Student: The target is the ribonuclease P protein component from the Microgenomates group: MLPSDRTLKATEYDKVKKLGKVYQSNSFQLLINDRKDKNLTKFGFIISNNVDKLAVHRNRVKRAMRESARQTMFSIPNGMDMIFIAKQNIVKMTTDEIMKEMKEYLLNTRFN

The starting design is a 71-residue minibinder: MEKKLYEASKKQTKVFWELFDVLMESLYEYAKENGAKNLDDVDIDLDDFPANNPEFDKAYDKWWKVIEEEQ

Predicted structure:
Amino acid sequence: MLPSDRTLKATEYDKVKKLGKVYQSNSFQLLINDRKDKNLTKFGFIISNNVDKLAVHRNRVKRAMRESARQTMFSIPNGMDMIFIAKQNIVKMTTDEIMKEMKEYLLNTRFN
Amino acid sequence: MEKKLYEASKKQTKVFWELFDVLMESLYEYAKENGAKNLDDVDIDLDDFPANNPEFDKAYDKWWKVIEEEQ
Repeated sequence: MLPSDRTLKATEYDKVKKLGKVYQSNSFQLLINDRKDKNLTKFGFIISNNVDKLAVHRNRVKRAMRESARQTMFSIPNGMDMIFIAKQNIVKMTTDEIMKEMKEYLLNTRFN
Repeated sequence: MEKKLYEASKKQTKVFWELFDVLMESLYEYAKENGAKNLDDVDIDLDDFPANNPEFDKAYDKWWKVIEEEQ
């Protein structure tokens, strides 16, 4: 479970508006904003009803993404805001496939 | 083996920010309807908020159509 001090609040979403860079992956887009401070890196996850009509399916995706962030958060530099938006194809992926993609994306990426 | 982050194209980035703007407008409207002046003054579960927003859903479909065409 992702700690609450690692979760972006609504005002923190507003602060990143038109800042940072948008990156592409197979099952998500990722906004990364370098705050240029020493505070903890924080995460946000956006999963539309249009990904799947059933909440149980969307909640599986949310849990997979949160757990991937939790497992990698100490390997990622501090000072960033990271907002994930799930692509519609993510619901057809297994939990293991989602987590493999996200963890590999985060752990094998050079953040400057 | 390190993977380089693949920066979204200009078109993909434009539709991302259009979708993000709709999210933020929806959050501010929700806060206003509940009498708040700041987003932090309203108890919003951000993980569930887009699921209850038809305007966000419409913007998501526009975003996904662009993203799908470019994949």

How does it sit?

Tutor: Its opening loop pairs backbones with the target strand carrying Val22 and Gln24. Helix 1 lays hydrophobic side chains on target Tyr13, Leu31 and Ile85, helix 2 reaches target Lys62 and Arg66, and helix 3 meets the target around Ser48 and Lys87. All structures and binding effects here are computed, not measured.

Student: Binder Trp63 hydrogen-bonds to target Gln29 and rests on Ile85 and Lys87, while binder Gln71 bonds to the target's Asn26 backbone. If I introduce Trp63→Leu and Gln71→Tyr, does predicted binding go down?

Tutor: Yes, it drops sharply, and no reliable pose emerges. Leucine lacks the indole's breadth and hydrogen-bond donor, which may matter, but either replacement could be responsible.

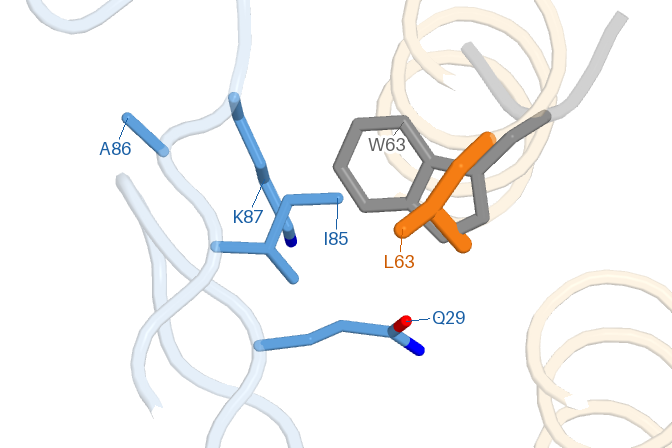
Trp63→Leu, overlaid on the earlier pose near target Gln29, Ile85 and Lys87, with the old side chain gray, the new one orange and target residues blue. Only one of the repeated predictions is pictured each time, with dashes for its possible hydrogen bonds; the description keeps to bonds found in a majority of the models.

Student: Binder Leu46 lies against target Lys9, Ala10 and Tyr13. Summarise the predicted consequence of Leu46→Phe.

Tutor: Essentially unaltered binding. The ring leaves that patch and only grazes target Lys62, so leucine's contacts seem dispensable.

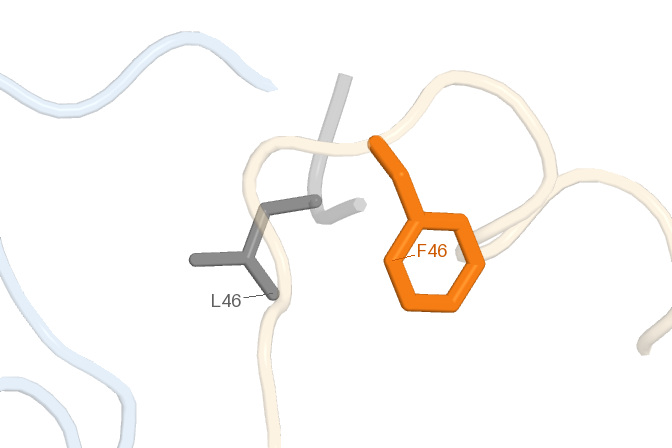
Leu46→Phe, with the old binder overlaid on the new pose and no target residue near enough to draw.

Student: Binder Gln71 touches target Lys87 as well as Asn26. Is the interaction likely to be reinforced by Gln71→Arg?

Tutor: No, it is likely left as is. Arginine finds no lasting partner, suggesting this terminal position contributes little.

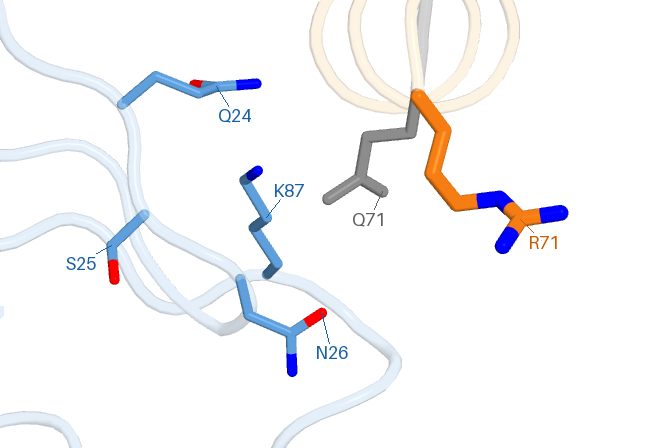
Gln71→Arg near target Asn26 and Lys87.

Student: Binder Trp17 covers target Lys17, Lys18, Leu19, Val22 and Leu31, and binder Tyr28 hydrogen-bonds to target Asp14. Do Trp17→Lys and Tyr28→Arg tend to improve or spoil binding?

Tutor: They are predicted to spoil it. The arginine forms a salt bridge with target Asp14, and the lysine bonds to the backbone of target Lys17 and Gly20. Those polar contacts may not repay the lost hydrophobic cover, though the two effects are entangled.

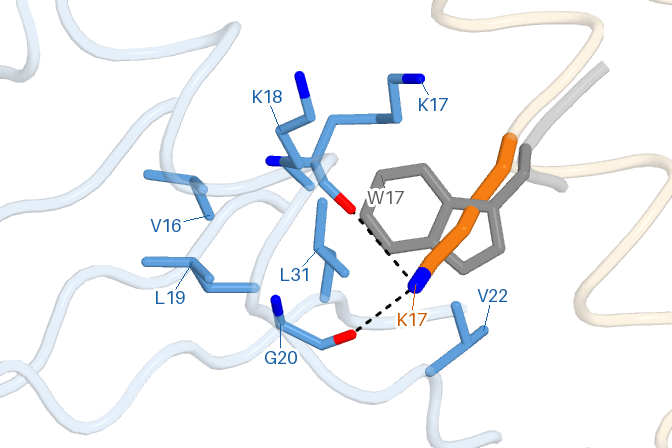
Trp17→Lys near target Lys17, Gly20, Val22 and Leu31.

Student: Binder Phe16 contacts target Val22, Gln29, Leu31 and Ile85, and binder Phe56 contacts target Ile46 and Ser48. Is the variant with Phe16→Thr and Phe56→Tyr worse than the parent sequence?

Tutor: No, it is predicted to be about equivalent. Tyrosine keeps the same partners, and threonine still reaches target Val22 and Leu31. Binder Phe20 now touches Leu31 too, perhaps compensating.

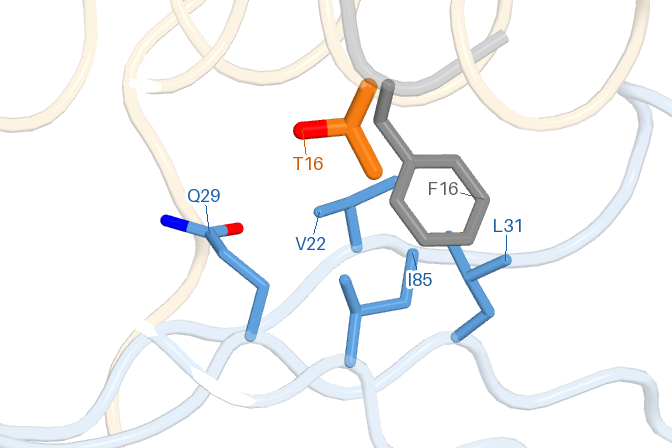
Phe16→Thr near target Val22, Gln29, Leu31 and Ile85.

Student: Binder Leu46 sits on the target's Lys9, Ala10 and Tyr13, while binder Lys62 has no stable contact. With Leu46→Met and Lys62→Ala, does the variant retain less predicted affinity?

Tutor: No, it holds more, and becomes the parent sequence. Methionine keeps leucine's partners, alanine stays clear of the target, and binder Ile44 gains contact with target Ala10. A more flexible side chain might fit better, or less positive charge might suit this basic target, but neither replacement is isolated.

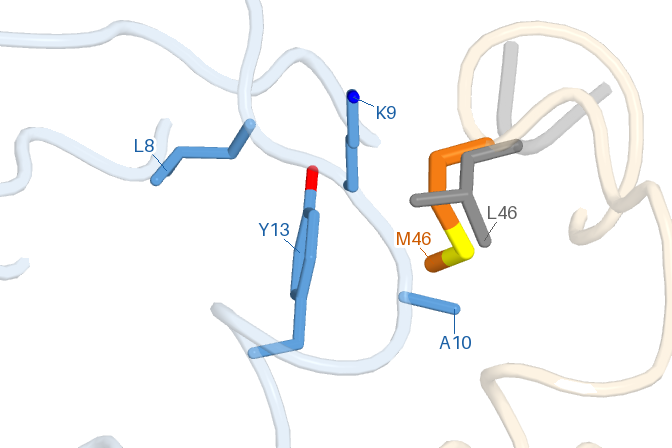
Leu46→Met near target Lys9, Ala10 and Tyr13.

Student: Binder Leu5 nestles against target Tyr23, Tyr105 and Thr109. If I introduce Leu5→Phe, does predicted binding go down?

Tutor: No, it holds steady. The ring additionally reaches target Leu30, Ile32 and Phe111, so the contacts don't explain the lack of gain.

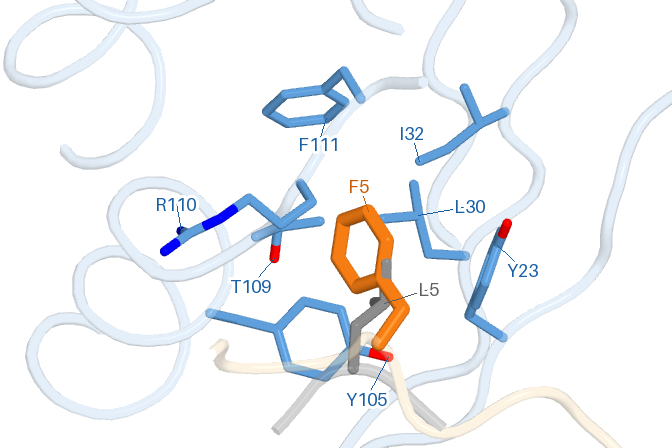
Leu5→Phe near target Tyr23, Ile32, Tyr105 and Phe111.

Student: Binder Trp17 now rests on target Val16, Lys18 and Leu31. Summarise the predicted consequence of Trp17→Arg.

Tutor: Reduced binding. Arginine bonds to the backbone of target Lys17 and Gly20 but gives up the packing, and binder Leu23 loses target Tyr13 and Ile46. As with lysine earlier, a positive charge seems a poor substitute for a broad ring on this hydrophobic, lysine-rimmed patch.

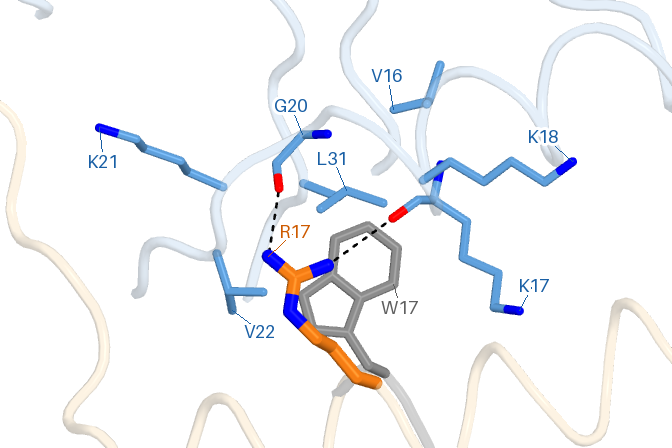
Trp17→Arg near target Val16, Lys17, Gly20 and Leu31.

Student: Binder Glu7 forms a salt bridge with target Lys21 and leans on Tyr23. Is the interaction likely to be reinforced by Glu7→Leu?

Tutor: No, it is likely left as is. Leucine lies against both residues, so nonpolar contact may stand in for the charge pair.

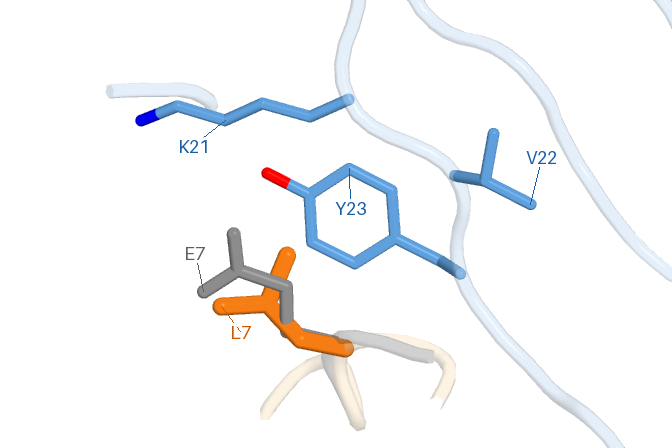
Glu7→Leu near target Lys21 and Tyr23.

Student: Binder Met24 meets target Tyr13 and Asp14, and binder Asp61 hydrogen-bonds to target Asn50. Do Met24→Tyr and Asp61→Asn tend to improve or spoil binding?

Tutor: They are predicted to spoil it badly, leaving no trustworthy pose. A rigid ring could crowd the target helix, or the amide could alter the bond to Asn50; this variant cannot tell us which.

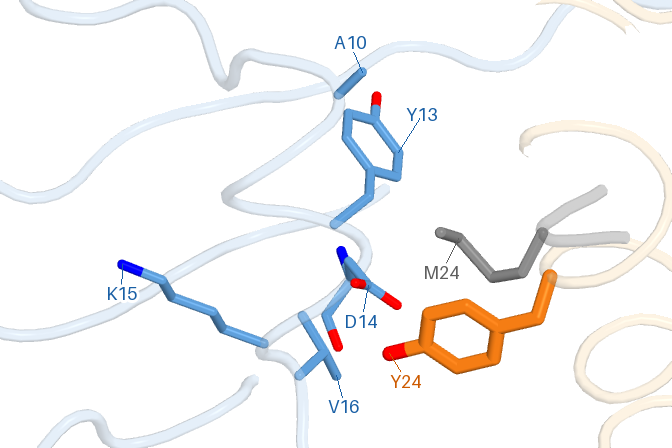
Met24→Tyr, overlaid on the earlier pose near target Tyr13 and Asp14.

Student: Binder Leu27 touches target Ala10. Is the Leu27→Val variant worse than the parent sequence?

Tutor: No, it is predicted to be equivalent. The shorter valine only brushes Ala10, so that contact appears minor.

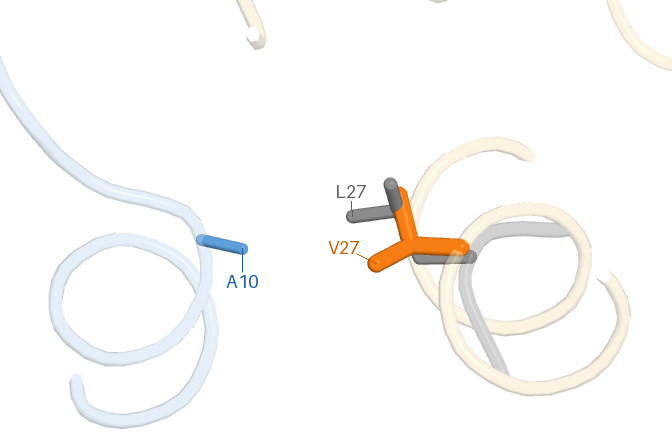
Leu27→Val near target Ala10.

Student: Binder Pro50, in helix 2, sits against target Ile46. Does the Pro50→Ile variant retain less predicted affinity?

Tutor: No, it holds more, and is the new parent sequence. Isoleucine keeps that contact. Binder Asp47 gains a salt bridge with target Lys62, and binder Glu2 and Trp17 reach target Arg110 and Val22 respectively, although binder Phe20 and Leu23 lose some packing. Isoleucine plausibly suits its hydrophobic partner while restoring the backbone NH that proline denies a helix.

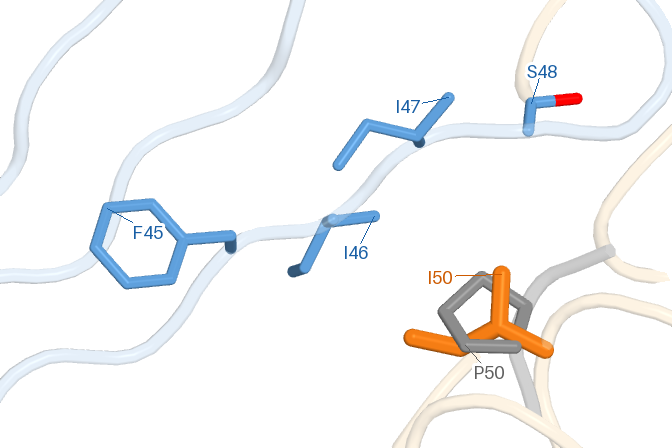
Pro50→Ile near target Phe45, Ile46 and Ser48.

Student: Binder Tyr6 pairs backbones with target Gln24, and binder Asp57 hydrogen-bonds to target Ser48, Asn49 and Asn50. If I introduce Tyr6→Ser and Asp57→Asn, does predicted binding go down?

Tutor: No, it holds steady. Serine keeps the backbone pairing and asparagine bonds to the same residues, so neither the ring nor the charge looks essential.

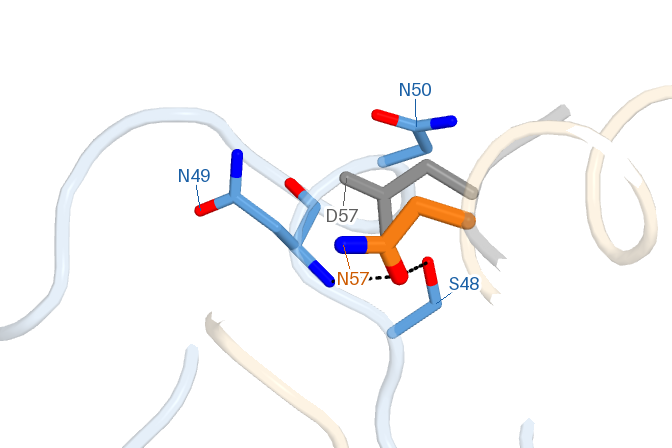
Asp57→Asn near target Ser48, Asn49 and Asn50.

Student: Binder Asp57 has those same partners, and binder Ile67 rests on target Lys87. Summarise the predicted consequence of Asp57→Asn with Ile67→Val.

Tutor: Essentially unaltered binding. Asparagine again supplies the hydrogen bonds and valine still reaches Lys87, which probably explains the tolerance.

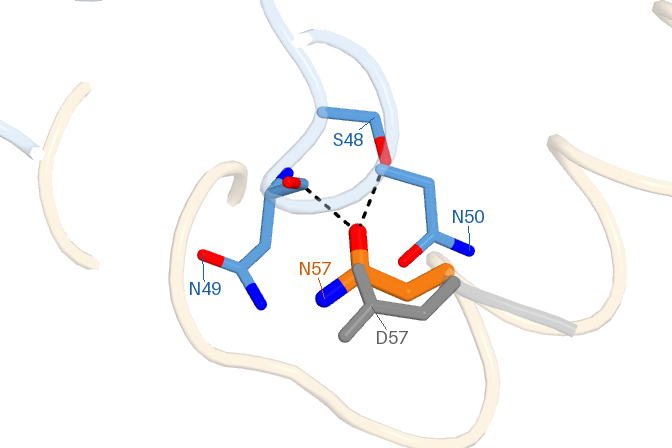
Asp57→Asn beside the target's Ser48, Asn49 and Asn50.

Student: Binder Lys3 touches target Asn108, and binder Ile50 touches target Ile46. Is the interaction likely to be reinforced by Lys3→Asn and Ile50→Arg?

Tutor: No, it is likely undermined severely, with no dependable pose. A long, charged arginine against a hydrophobic spot is a plausible cause, but the other replacement cannot be excluded.

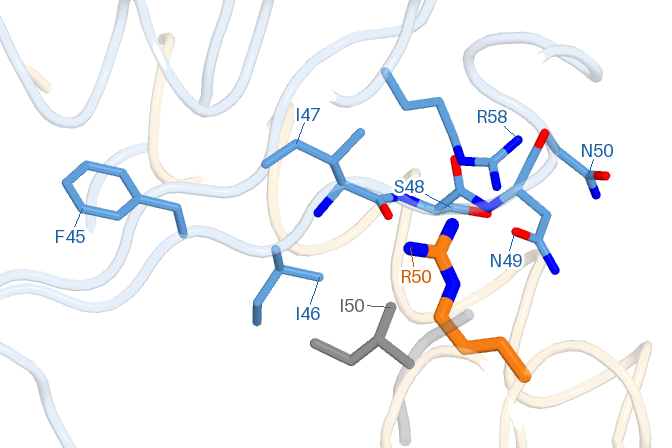
Ile50→Arg, overlaid on the earlier pose near target Ile46, Ser48 and Arg58.

Student: Binder Tyr6 holds target Gln24 through its backbone. Does Tyr6→Ser alone tend to improve or spoil binding?

Tutor: In the predictions it does neither. The pairing persists, as expected of a bond that needs no side chain.

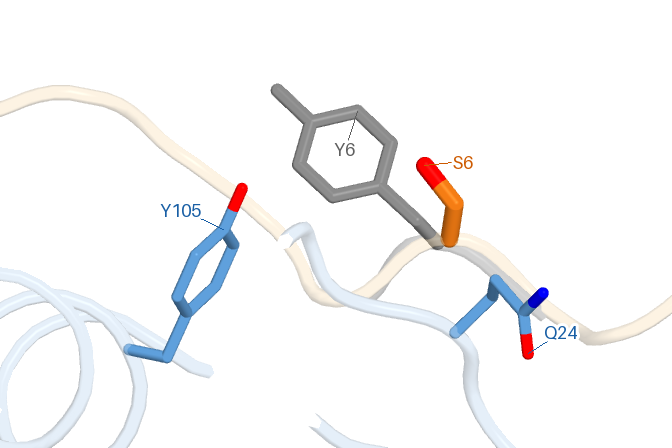
Tyr6→Ser near target Gln24 and Tyr105.

Student: Binder Leu5 still contacts target Tyr23, Tyr105 and Thr109. With Ile50 now in the binder, is the Leu5→Phe variant worse than the parent sequence?

Tutor: No, it is predicted to be equivalent. The ring again adds target Leu30, Ile32 and Phe111; leucine apparently fills this site well enough.

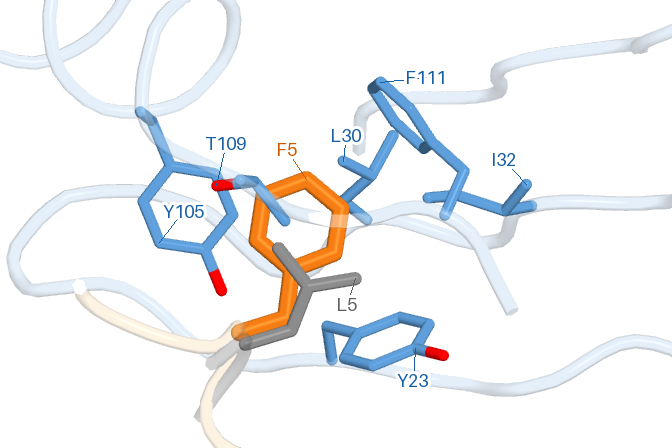
Leu5→Phe near target Tyr23, Leu30, Ile32 and Phe111.

Student: Binder Phe20 lies on target Tyr13 and Ile83, and binder Asp21 forms a salt bridge with target Lys18. With Phe20→Ala and Asp21→Asn, does the variant retain less predicted affinity?

Tutor: Yes, it retains less. Alanine makes no stable contact, and asparagine only skims target Lys17. Lost packing, lost charge pairing or both could account for it.

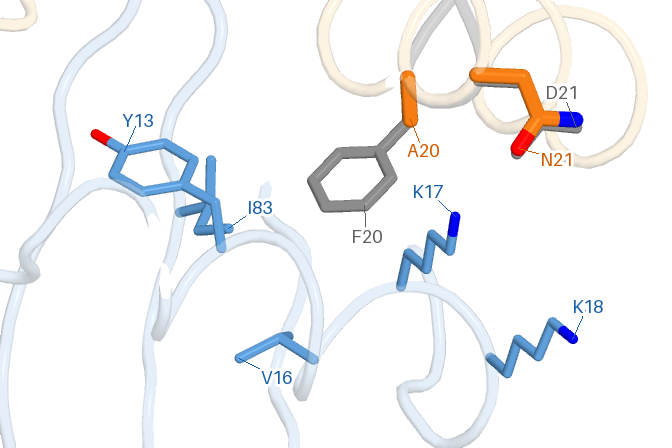
Phe20→Ala and Asp21→Asn near target Tyr13, Lys17, Lys18 and Ile83.

Student: Which design is best overall?

Tutor: The one carrying Leu46→Met, Lys62→Ala and Pro50→Ile, with a confidently modelled interface and far better predicted binding than the start: MEKKLYEASKKQTKVFWELFDVLMESLYEYAKENGAKNLDDVDIDMDDFIANNPEFDKAYDAWWKVIEEEQ

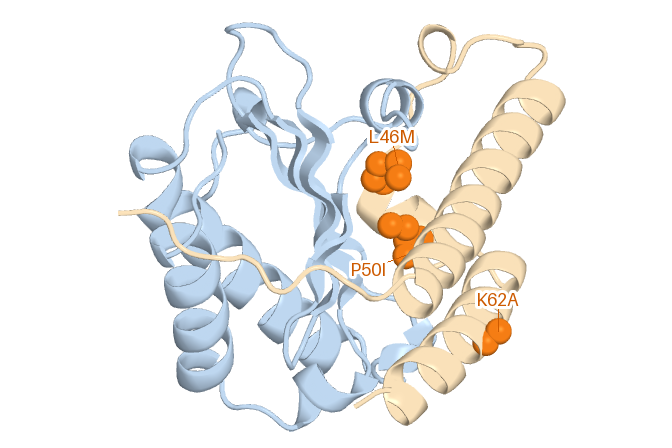
The final complex, with the target pale blue, the binder pale orange and the changed side chains as orange spheres.

Student: What does this target want from a binder?

Tutor: The predictions favor a broad hydrophobic ring at binder position 17, over target Val22 and Leu31, and isoleucine at 50, against target Ile46. Those have the clearest support, from single replacements. Met46 and Ala62 are favored as a pair. Evidence from paired replacements also argues for keeping binder Phe20 and Met24 on target Tyr13, Trp63 on target Gln29 and Ile85, and the acids Asp21 and Asp61 facing target Lys18 and Asn50.

Binder Tyr60, Trp64 and Asp47 also carry the modelled interface, though no variant tests them. Position 5 accepts leucine or phenylalanine, 57 accepts an acid or an amide, and 6 mainly supplies backbone pairing, while 7, 27 and 71 tolerate the changes tried. The predictions argue against positive charge at 17 and probably at 50, and against stripping the large rings from binder positions 20 and 63.